An aspartate on one of this Rhodospirillales thioesterase's helices offers a binder both a negative charge and a place to hydrogen bond. Nearby lie exposed leucines and an N-terminal strand with backbone available for pairing. Our binder is a nanobody, numbered sequentially along its chain.

Target sequence: MNATSADILPLSKVINILRDEDRLTDINGLVPYADFLGVVSAFEGGELVSRLPFREDMIGNYTTRIFHGGVLGALMEQAAYVHLLHDLKRLRLPKVINISINYLRPVVPEDVLAGCITVRQGARIANVRVRSWQTSWNEPVGTADVHFLLPKIRK

Starting nanobody: DVQLVESGGGLVQAGGSLRLSCAASGFTFSIYSMYWGRQAPGKGREWVSGINSDGSNTAYASSVKGRFTISRDNAKNTLYLQMNNLKPEDTALYYCVKLQLTFDEGAPEDLVVIYWGQGTQVTVSS

In silico complex, binder last:
């Protein structure tokens, strides 16, 4: 007797279901690293904001690794991905081709927020700029420029 | 092997309460978001609620918000759904769900595997 069943769907179909149900921000739960870090995306004042909650129980036993630039980079990349999926009129699965990160301030042991704007959305390339902050939008801890390849979806 | 075993369903009068449990094994429960879904007779499957890996973020379908509470105990590998003020419209098979993103080497895009248990029946009488 089977206690558990499994279905398999293409990622694009799952994302379309999330879009149709107005749940696109739930995609963070599909990305194991983002879900493990606890990245949460929600609309605040009409803008999509992603949050990385601070926790000492993340990877390993050393809290300094939670503050490492790799964690901030992961937040900003995920924020850009969710933002772009929301901005696209037609679903295309973006693939990151480049991320350029500026580390502006030390990240203190508190939540980190990230917000995005789409700088350019061309036929095959999109550019999303990310700002991350903790206490004040005007005092960012980091910025990033993320470039995505937008594959053609003809079939 | 991923296993999800739901329990706690039953027959209850309208306005009553039930608490559902989902025992999880075969994967690292504490790093995955978990979900509750339901399927009423003759209808399609419906998303009910979700909770992220550490429980800090929860979400609910509009039809159950304010009445249902999702929670998890990562030490016990168990997902819960507290259902209050139940209505006949809540009658359904309830199941917990785990999603897994995977890559198939020959596929044009990533795949999502959707695991769900056999479910536990909730019947709300008027």
């Amino acid at each position: 007797m089977n206690a558990t069943s499994a279905d398999i769907l293409p990622l694009s179909k799952v994302i379309n279901i999330l879009r149709d149900e107005d749940r696109l921000t739930d995609i963070n739960g599909l990305v194991p690293y983002a879900d493990f870090l606890g990245v949460v995306s929600a609309f605040e004042g009409g803008e999509l904001v992603s949050r990385l909650p601070f926790r000492e129980d993340m990877i390993g036993n050393y809290t300094t690794r939670i503050f490492h630039g790799g964690v901030l980079g992961a937040l900003m990349e995920q924020a850009a991905y969710v933002h772009l999926l929301h901005d696209l009129k037609r679903l295309r699965l973006p693939k990151v081709i480049n991320i350029s990160i500026n580390y502006l301030r030390p990240v203190v042991p508190e939540d980190v927020l990230a917000g995005c704007i789409t700088v350019r959305q061309g036929a095959r390339i999109a550019n999303v700029r990310v700002r991350s902050w903790q206490t004040s939008w005007n005092e960012p801890v980091g910025t990033a420029d993320v470039h995505f390849l937008l594959p053609k979806i003809r079939k | 092997d991923v296993q999800l075993v739901e329990s706690g369903g039953g027959l209850v009068q309208a306005g009553g309460s039930l608490r559902l449990s989902c025992a999880a094994s075969g994967f690292t429960f504490s790093i995955y978001s978990m979900y509750w879904g339901r399927q009423a007779p003759g209808k399609g499957r419906e998303w009910v609620s979700g909770i992220n890996s550490d429980g800090s973020n929860t979400a609910y379908a509009s039809s159950v918000k304010g009445r249902f509470t999702i929670s998890r105990d990562n030490a016990k590998n168990t997902l819960y759904l507290q259902m209050n003020n139940l209505k006949p419209e809540d009658t359904a098979l309830y199941y917990c769900v785990k999603l897994q993103l995977t890559f198939d080497e020959g596929a044009p895009e990533d795949l999502v595997v959707i695991y769900w248990g056999q479910g536990t029946q909730v019947t709300v009488s008027s």

At the start, the binder's Ser33 (CDR1) and Ser53 (CDR2) hydrogen bond to that aspartate, the target's Asp35, while CDR3 runs along the target's strand. Each round mutates the template, meaning the best design so far. All structures and changes in binding come from computation, not experiment.

## Round 1: Positions 52 and 101

What happens with Asn52Val in CDR2 and Leu101Phe in CDR3?

Result: The variant is predicted to bind much more weakly, and the template stays. Asn52 only grazes the target's Asp35, Gly38 and Val40, while Leu101 rests against its Leu11. Valine removes a polar group and phenylalanine adds bulk, but with no reliable model of the complex, neither can be singled out.

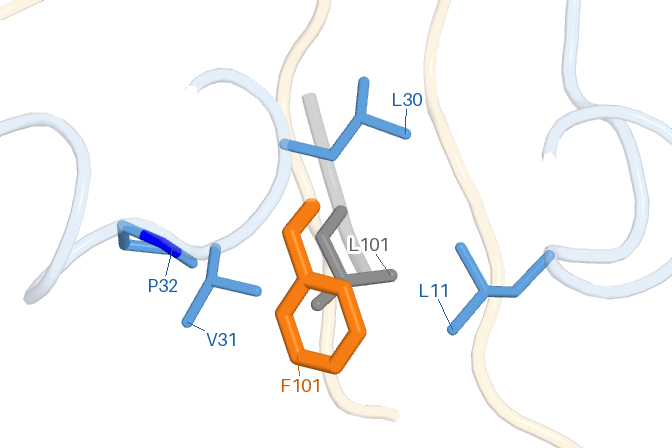
Leu101Phe near the target's Leu11 and Leu30, with the old side chain gray, the new one orange and target residues blue. Dashes in these pictures mark polar contacts in a single prediction; the description keeps to bonds found in a majority of the models.

## Round 2: Positions 35 and 109

How do Tyr35Val in CDR1 and Glu109Asp in CDR3 fare?

Result: The pair is predicted to be strongly deleterious and is dropped. Tyr35 makes little contact, but Glu109 hydrogen bonds to the target's Ser12 side chain and the backbone of Leu11 and Ser12, and lies against Pro10 and Leu93. The shorter aspartate may not reach, though the variant's placement is too uncertain to tell.

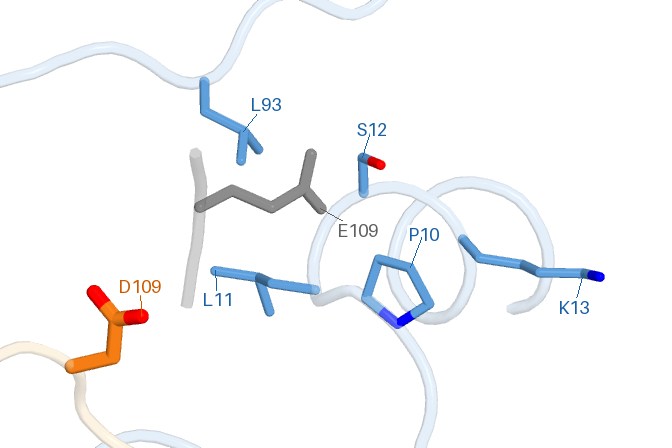
Glu109Asp, laid onto the earlier design's pose, by the target's Pro10, Leu11, Ser12 and Leu93.

## Round 3: Positions 35 and 54

What about Tyr35Ser with Asp54Val in CDR2?

Result: This design is predicted to bind more tightly and becomes the template. Tyr35 brushes the target's Arg23, Asp26 and Gly29, whereas serine makes no lasting contact. Asp54Val trades a salt bridge to the target's Arg55 for packing on its Phe36. Elsewhere, the binder's Ser53 gains a hydrogen bond to the target's Asp35, and its Val112 reaches the target's Leu30.

A nonpolar contact may be worth more here than a salt bridge, or removing the tyrosine may let the binder settle.

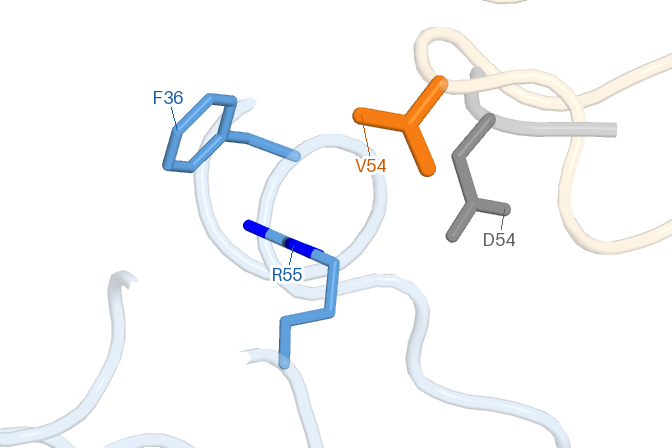
Asp54Val beside the target's Phe36 and Arg55.

## Round 4: Positions 52 and 111

What do Asn52Arg and, in CDR3, Leu111Val do?

Result: They are predicted to be strongly beneficial, and both join the template. Where asparagine hardly meets the target, Arg52 forms a salt bridge with its Asp35, hydrogen bonds to the backbone of Asn28, Ala34 and Val39, and lies against Asn28 and Gly29. Arginine's long, positive side chain suits an acid surrounded by backbone carbonyls. Val111 keeps leucine's contact with the target's Ile8, so arginine is the likelier contributor, although it is not tested alone.

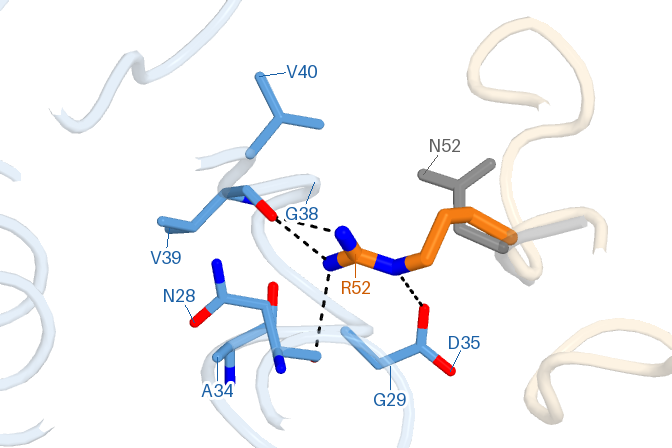
Asn52Arg among the target's Asn28, Ala34, Asp35 and Val39.

## Round 5: Positions 54 and 112

How does the template respond to Val54Ala and, in CDR3, Val112Thr?

Result: Predicted binding is far weaker, so both valines stay. Val54 by now touches the target only lightly, and alanine loses even that. Thr112 preserves backbone pairing with the target's Leu9 and contact with Val14, but loses Leu11 and Leu30. A hydroxyl plausibly suits this greasy patch poorly, and new packing by the binder's Arg52 and Val113 does not compensate.

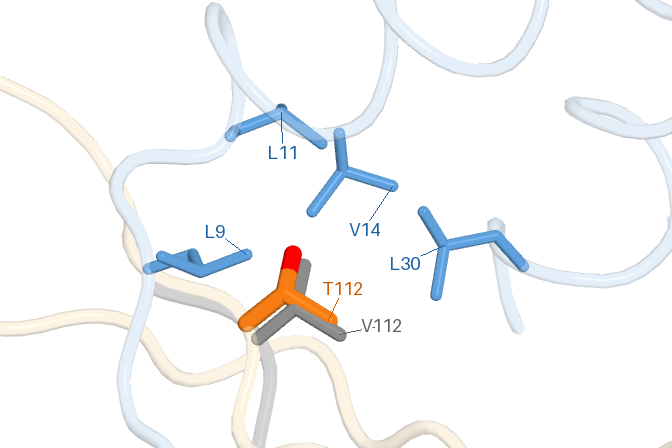
Val112Thr with the target's Leu9, Leu11, Val14 and Leu30.

## Round 6: Positions 101 and 114

What follows from Leu101Ile and Ile114Val, both in CDR3?

Result: The combination is predicted to be highly deleterious and is set aside. Ile101 still meets the target's Leu11 and Leu30, and Val114 keeps the backbone bond to its Asp7 and the packing on Leu9. These unchanged contacts do not explain the loss.

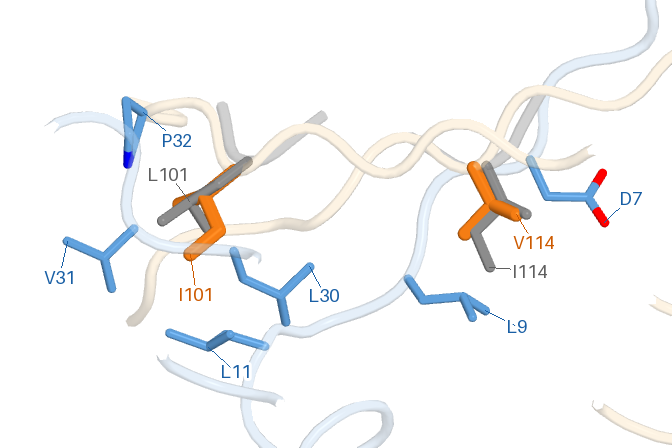
Ile114Val and Leu101Ile near the target's Asp7, Leu9, Leu11 and Leu30.

## Round 7: Positions 53 and 100

Do Ser53Gly and, in CDR3, Gln100Glu change anything?

Result: They are predicted to be neutral, and the template is retained. Glycine gives up serine's hydrogen bonds to the target's Asp35, suggesting that these are dispensable. Neither glutamine nor glutamate at binder position 100 makes a lasting contact.

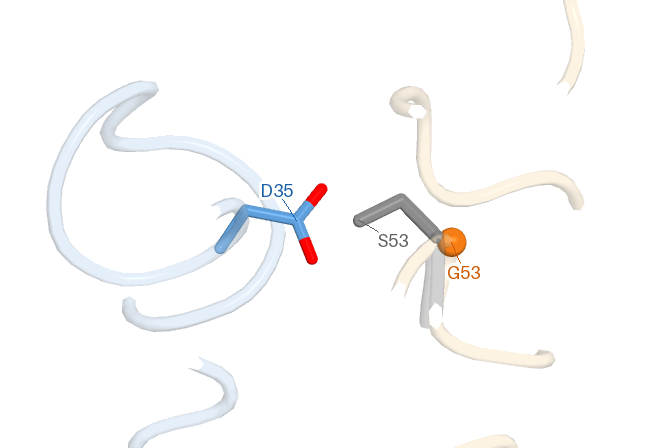
Ser53Gly next to the target's Asp35.

## Round 8: Positions 52 and 114

Where do Arg52Ile and Ile114Leu take the design?

Result: It is predicted to bind far more weakly, and neither mutation is kept. No dependable bound structure emerges. Isoleucine cannot supply arginine's salt bridge to the target's Asp35 or its hydrogen bonds to the surrounding backbone. That makes it the likelier cause, though Ile114Leu, beside the target's Leu9, may contribute.

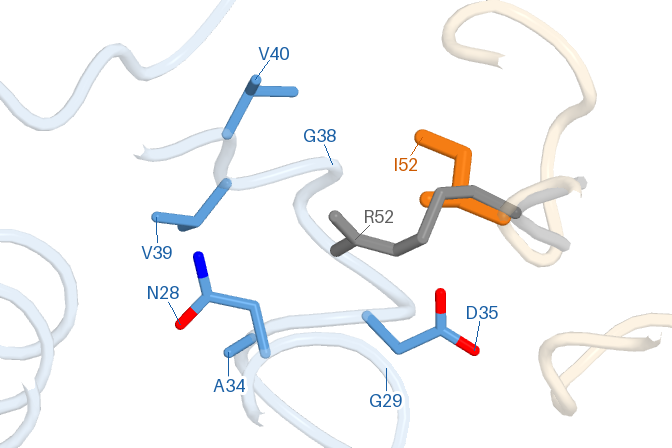
Arg52Ile near the target's Asn28, Ala34, Asp35 and Val39.

## Round 9: Positions 53 and 115

What is the effect of Ser53Ala with Tyr115Phe in CDR3?

Result: Predicted binding is about the same, so the template stands. Alanine, like glycine, loses the hydrogen bonds to the target's Asp35. Phe115 sits against the target's Thr4 and Ala6 as tyrosine does, so the hydroxyl seems unnecessary. The binder's Trp116 exchanges packing on the target's Asp7 for a hydrogen bond.

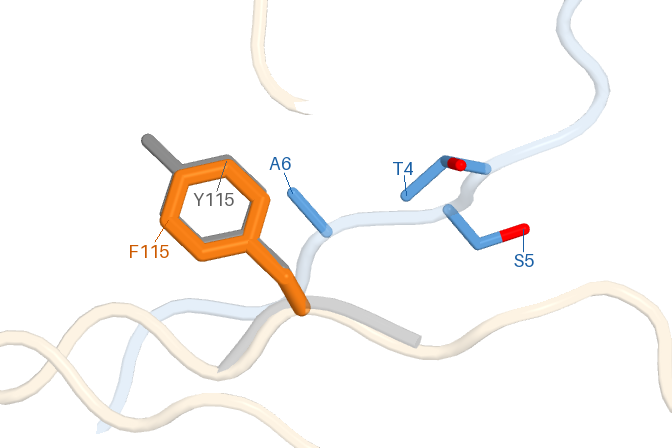
Tyr115Phe alongside the target's Thr4, Ser5 and Ala6.

## Round 10: Positions 31 and 114

How about Ile31Leu in CDR1 with Ile114Thr?

Result: This pair is predicted to be neutral and is not adopted. Either residue at binder position 31 just skims the target's Asp35. Thr114 loses packing on the target's Leu9 but retains the backbone bond to Asp7, hinting that the backbone matters more here than the side chain.

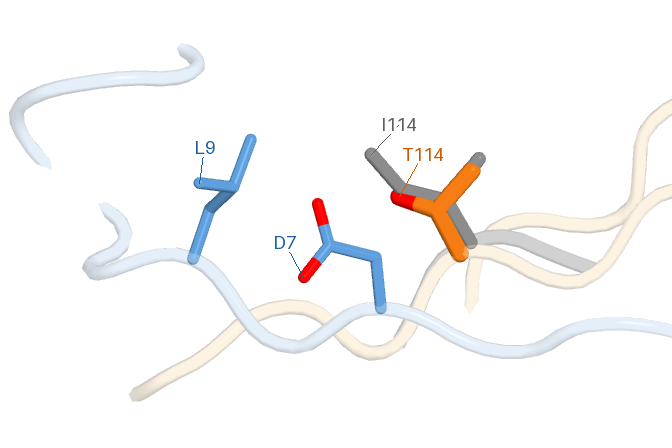
Ile114Thr by the target's Asp7 and Leu9.

## Round 11: Positions 99 and 109

What comes of Leu99Asp in CDR3 together with Glu109Asp?

Result: Much weaker binding is predicted, leaving the template unchanged. Asp109 loses all of glutamate's contacts around the target's Leu11 and Ser12, consistent with too short a reach. Asp99 still touches the target's Leu30, but puts a charge against a nonpolar side chain. Other contacts shift too, including lost hydrogen bonds from the binder's Ser33 and Ser53.

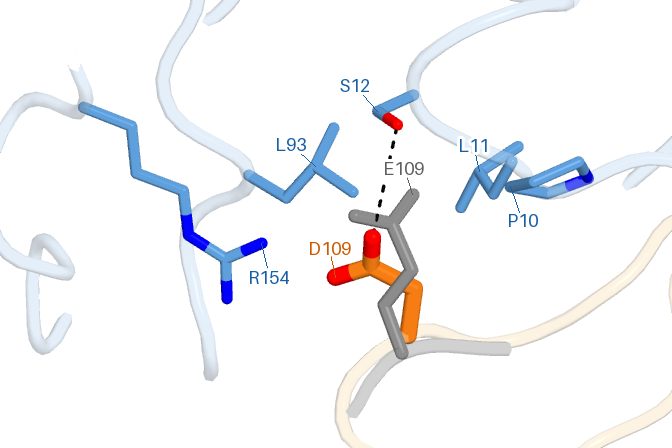
Glu109Asp with the target's Pro10, Leu11, Ser12 and Leu93.

## Round 12: Positions 114 and 115

What do Ile114Lys and Tyr115Leu bring?

Result: The predicted effect is neutral, and the template carries on. Lys114 keeps the backbone bond to the target's Asp7 and packs on Leu9, presumably through its hydrocarbon stem. Leu115 takes over tyrosine's contacts with the target's Thr4 and Ala6, so a ring appears optional.

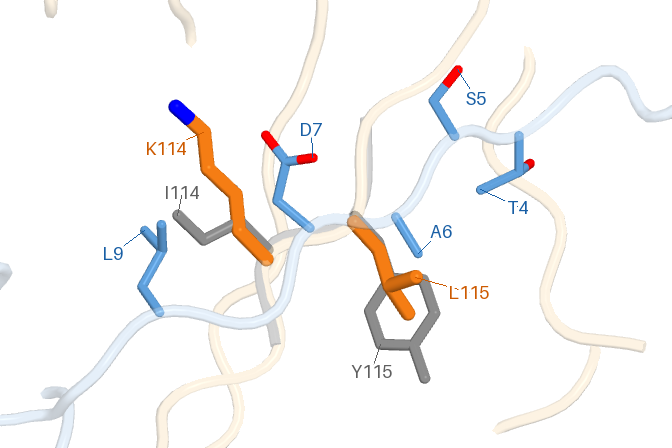
Ile114Lys and Tyr115Leu along the target's Thr4, Ala6, Asp7 and Leu9.

## Round 13: Positions 99 and 109

How do Leu99Phe and Glu109Val compare with the template?

Result: They are predicted to be strongly deleterious and are discarded. Phe99 maintains contact with the target's Leu30. Val109, with no polar side chain, loses the hydrogen bonds to the target's Leu11 and Ser12 and merely brushes Arg154. The binder's Val112 also leaves the target's Leu30, so the cost may be shared between lost hydrogen bonds and disturbed packing.

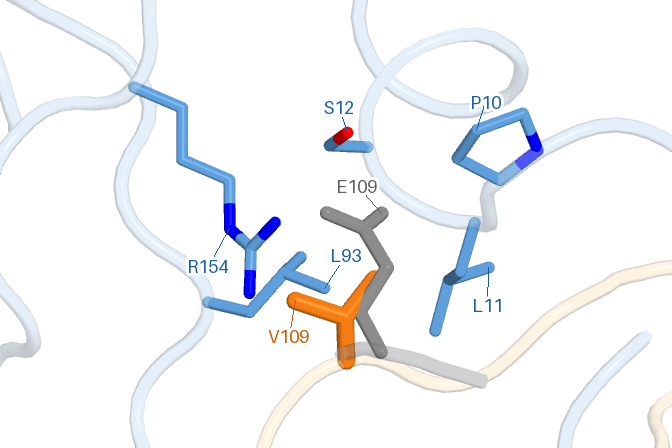
Glu109Val near the target's Leu11, Ser12 and Arg154.

## Round 14: Positions 53 and 99

What happens with Ser53Asp and Leu99Ile?

Result: The variant is predicted to bind much more weakly and goes no further. Its position on the target is unresolved. Aspartate replaces a hydrogen bond donor beside the target's Asp35 with a like charge, so repulsion is plausible. Isoleucine's different branching could also upset packing on the target's Leu30.

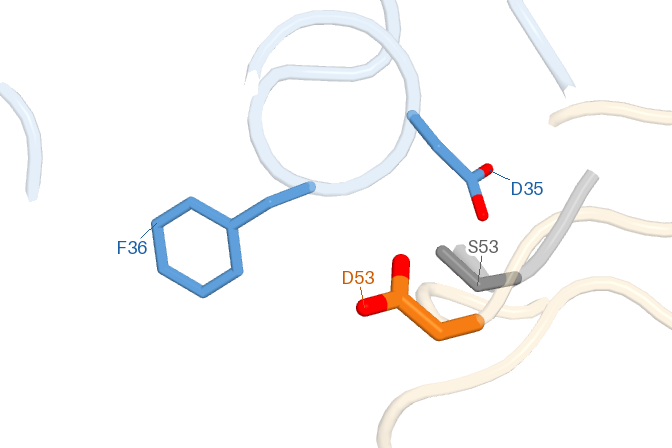
Ser53Asp beside the target's Asp35 and Phe36.

## Round 15: Positions 53 and 109

And what of Ser53Arg with Glu109Phe?

Result: The pair is predicted to be deleterious, so the template holds. Arg53 gains a salt bridge to the target's Asp35 and packs on Phe36, but Phe109 keeps none of glutamate's contacts. The binder's Ser33 also loses its backbone bond to the target's Asp35, and its Asn57 leaves the target's Val40. These losses seem to outweigh the new salt bridge.

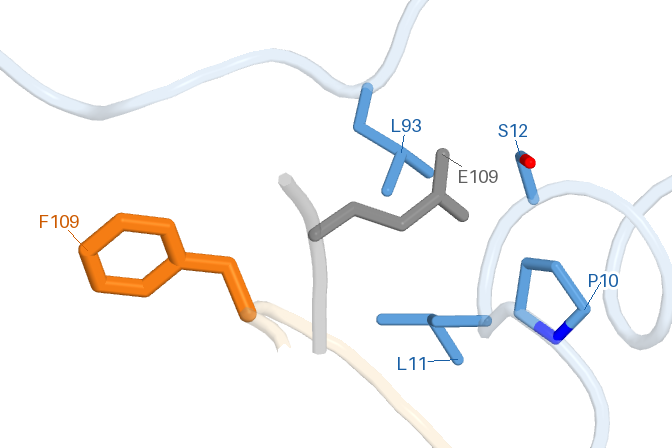
Glu109Phe by the target's Pro10, Leu11, Ser12 and Leu93.

## What the target wants

The best design comes from round 4 and carries Tyr35Ser, Asn52Arg, Asp54Val and Leu111Val. It is predicted to bind far more tightly than the start, with moderate confidence in the modelled interface.

Final nanobody: DVQLVESGGGLVQAGGSLRLSCAASGFTFSIYSMSWGRQAPGKGREWVSGIRSVGSNTAYASSVKGRFTISRDNAKNTLYLQMNNLKPEDTALYYCVKLQLTFDEGAPEDVVVIYWGQGTQVTVSS

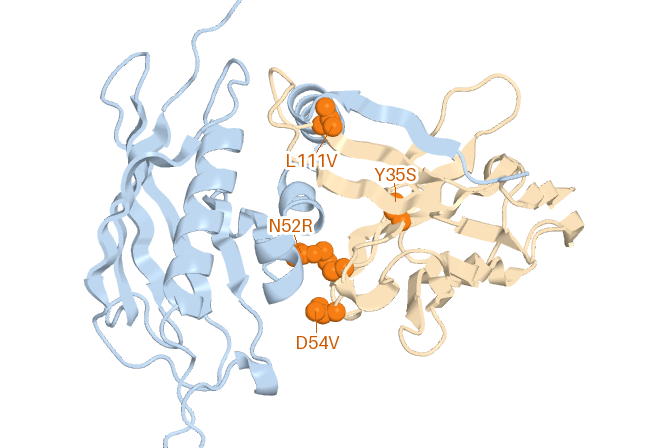
The final complex, with the target pale blue, the binder pale orange and side chains that differ from the start as orange spheres.

Because mutations come in pairs, each position's role is inferred. The predictions favor arginine at binder position 52, reaching the target's Asp35 and nearby backbone, and glutamate at 109, hydrogen bonding to the target's Leu11 and Ser12. They also favor nonpolar side chains on the target's Leu11 and Leu30, supplied by the binder's Leu99, Leu101 and Val112.

Binder residues 110, 112, 114 and 116 pair their backbone with the target's N-terminal stretch. Within that run, 114 can accept threonine or lysine, and 115 phenylalanine or leucine. Near the target's Asp35, binder position 53 does equally well with serine, alanine or glycine.

The predictions argue against branched nonpolar residues at binder position 52, an acid at 53, polar groups at 99 or 112, and shorter or nonpolar replacements for Glu109.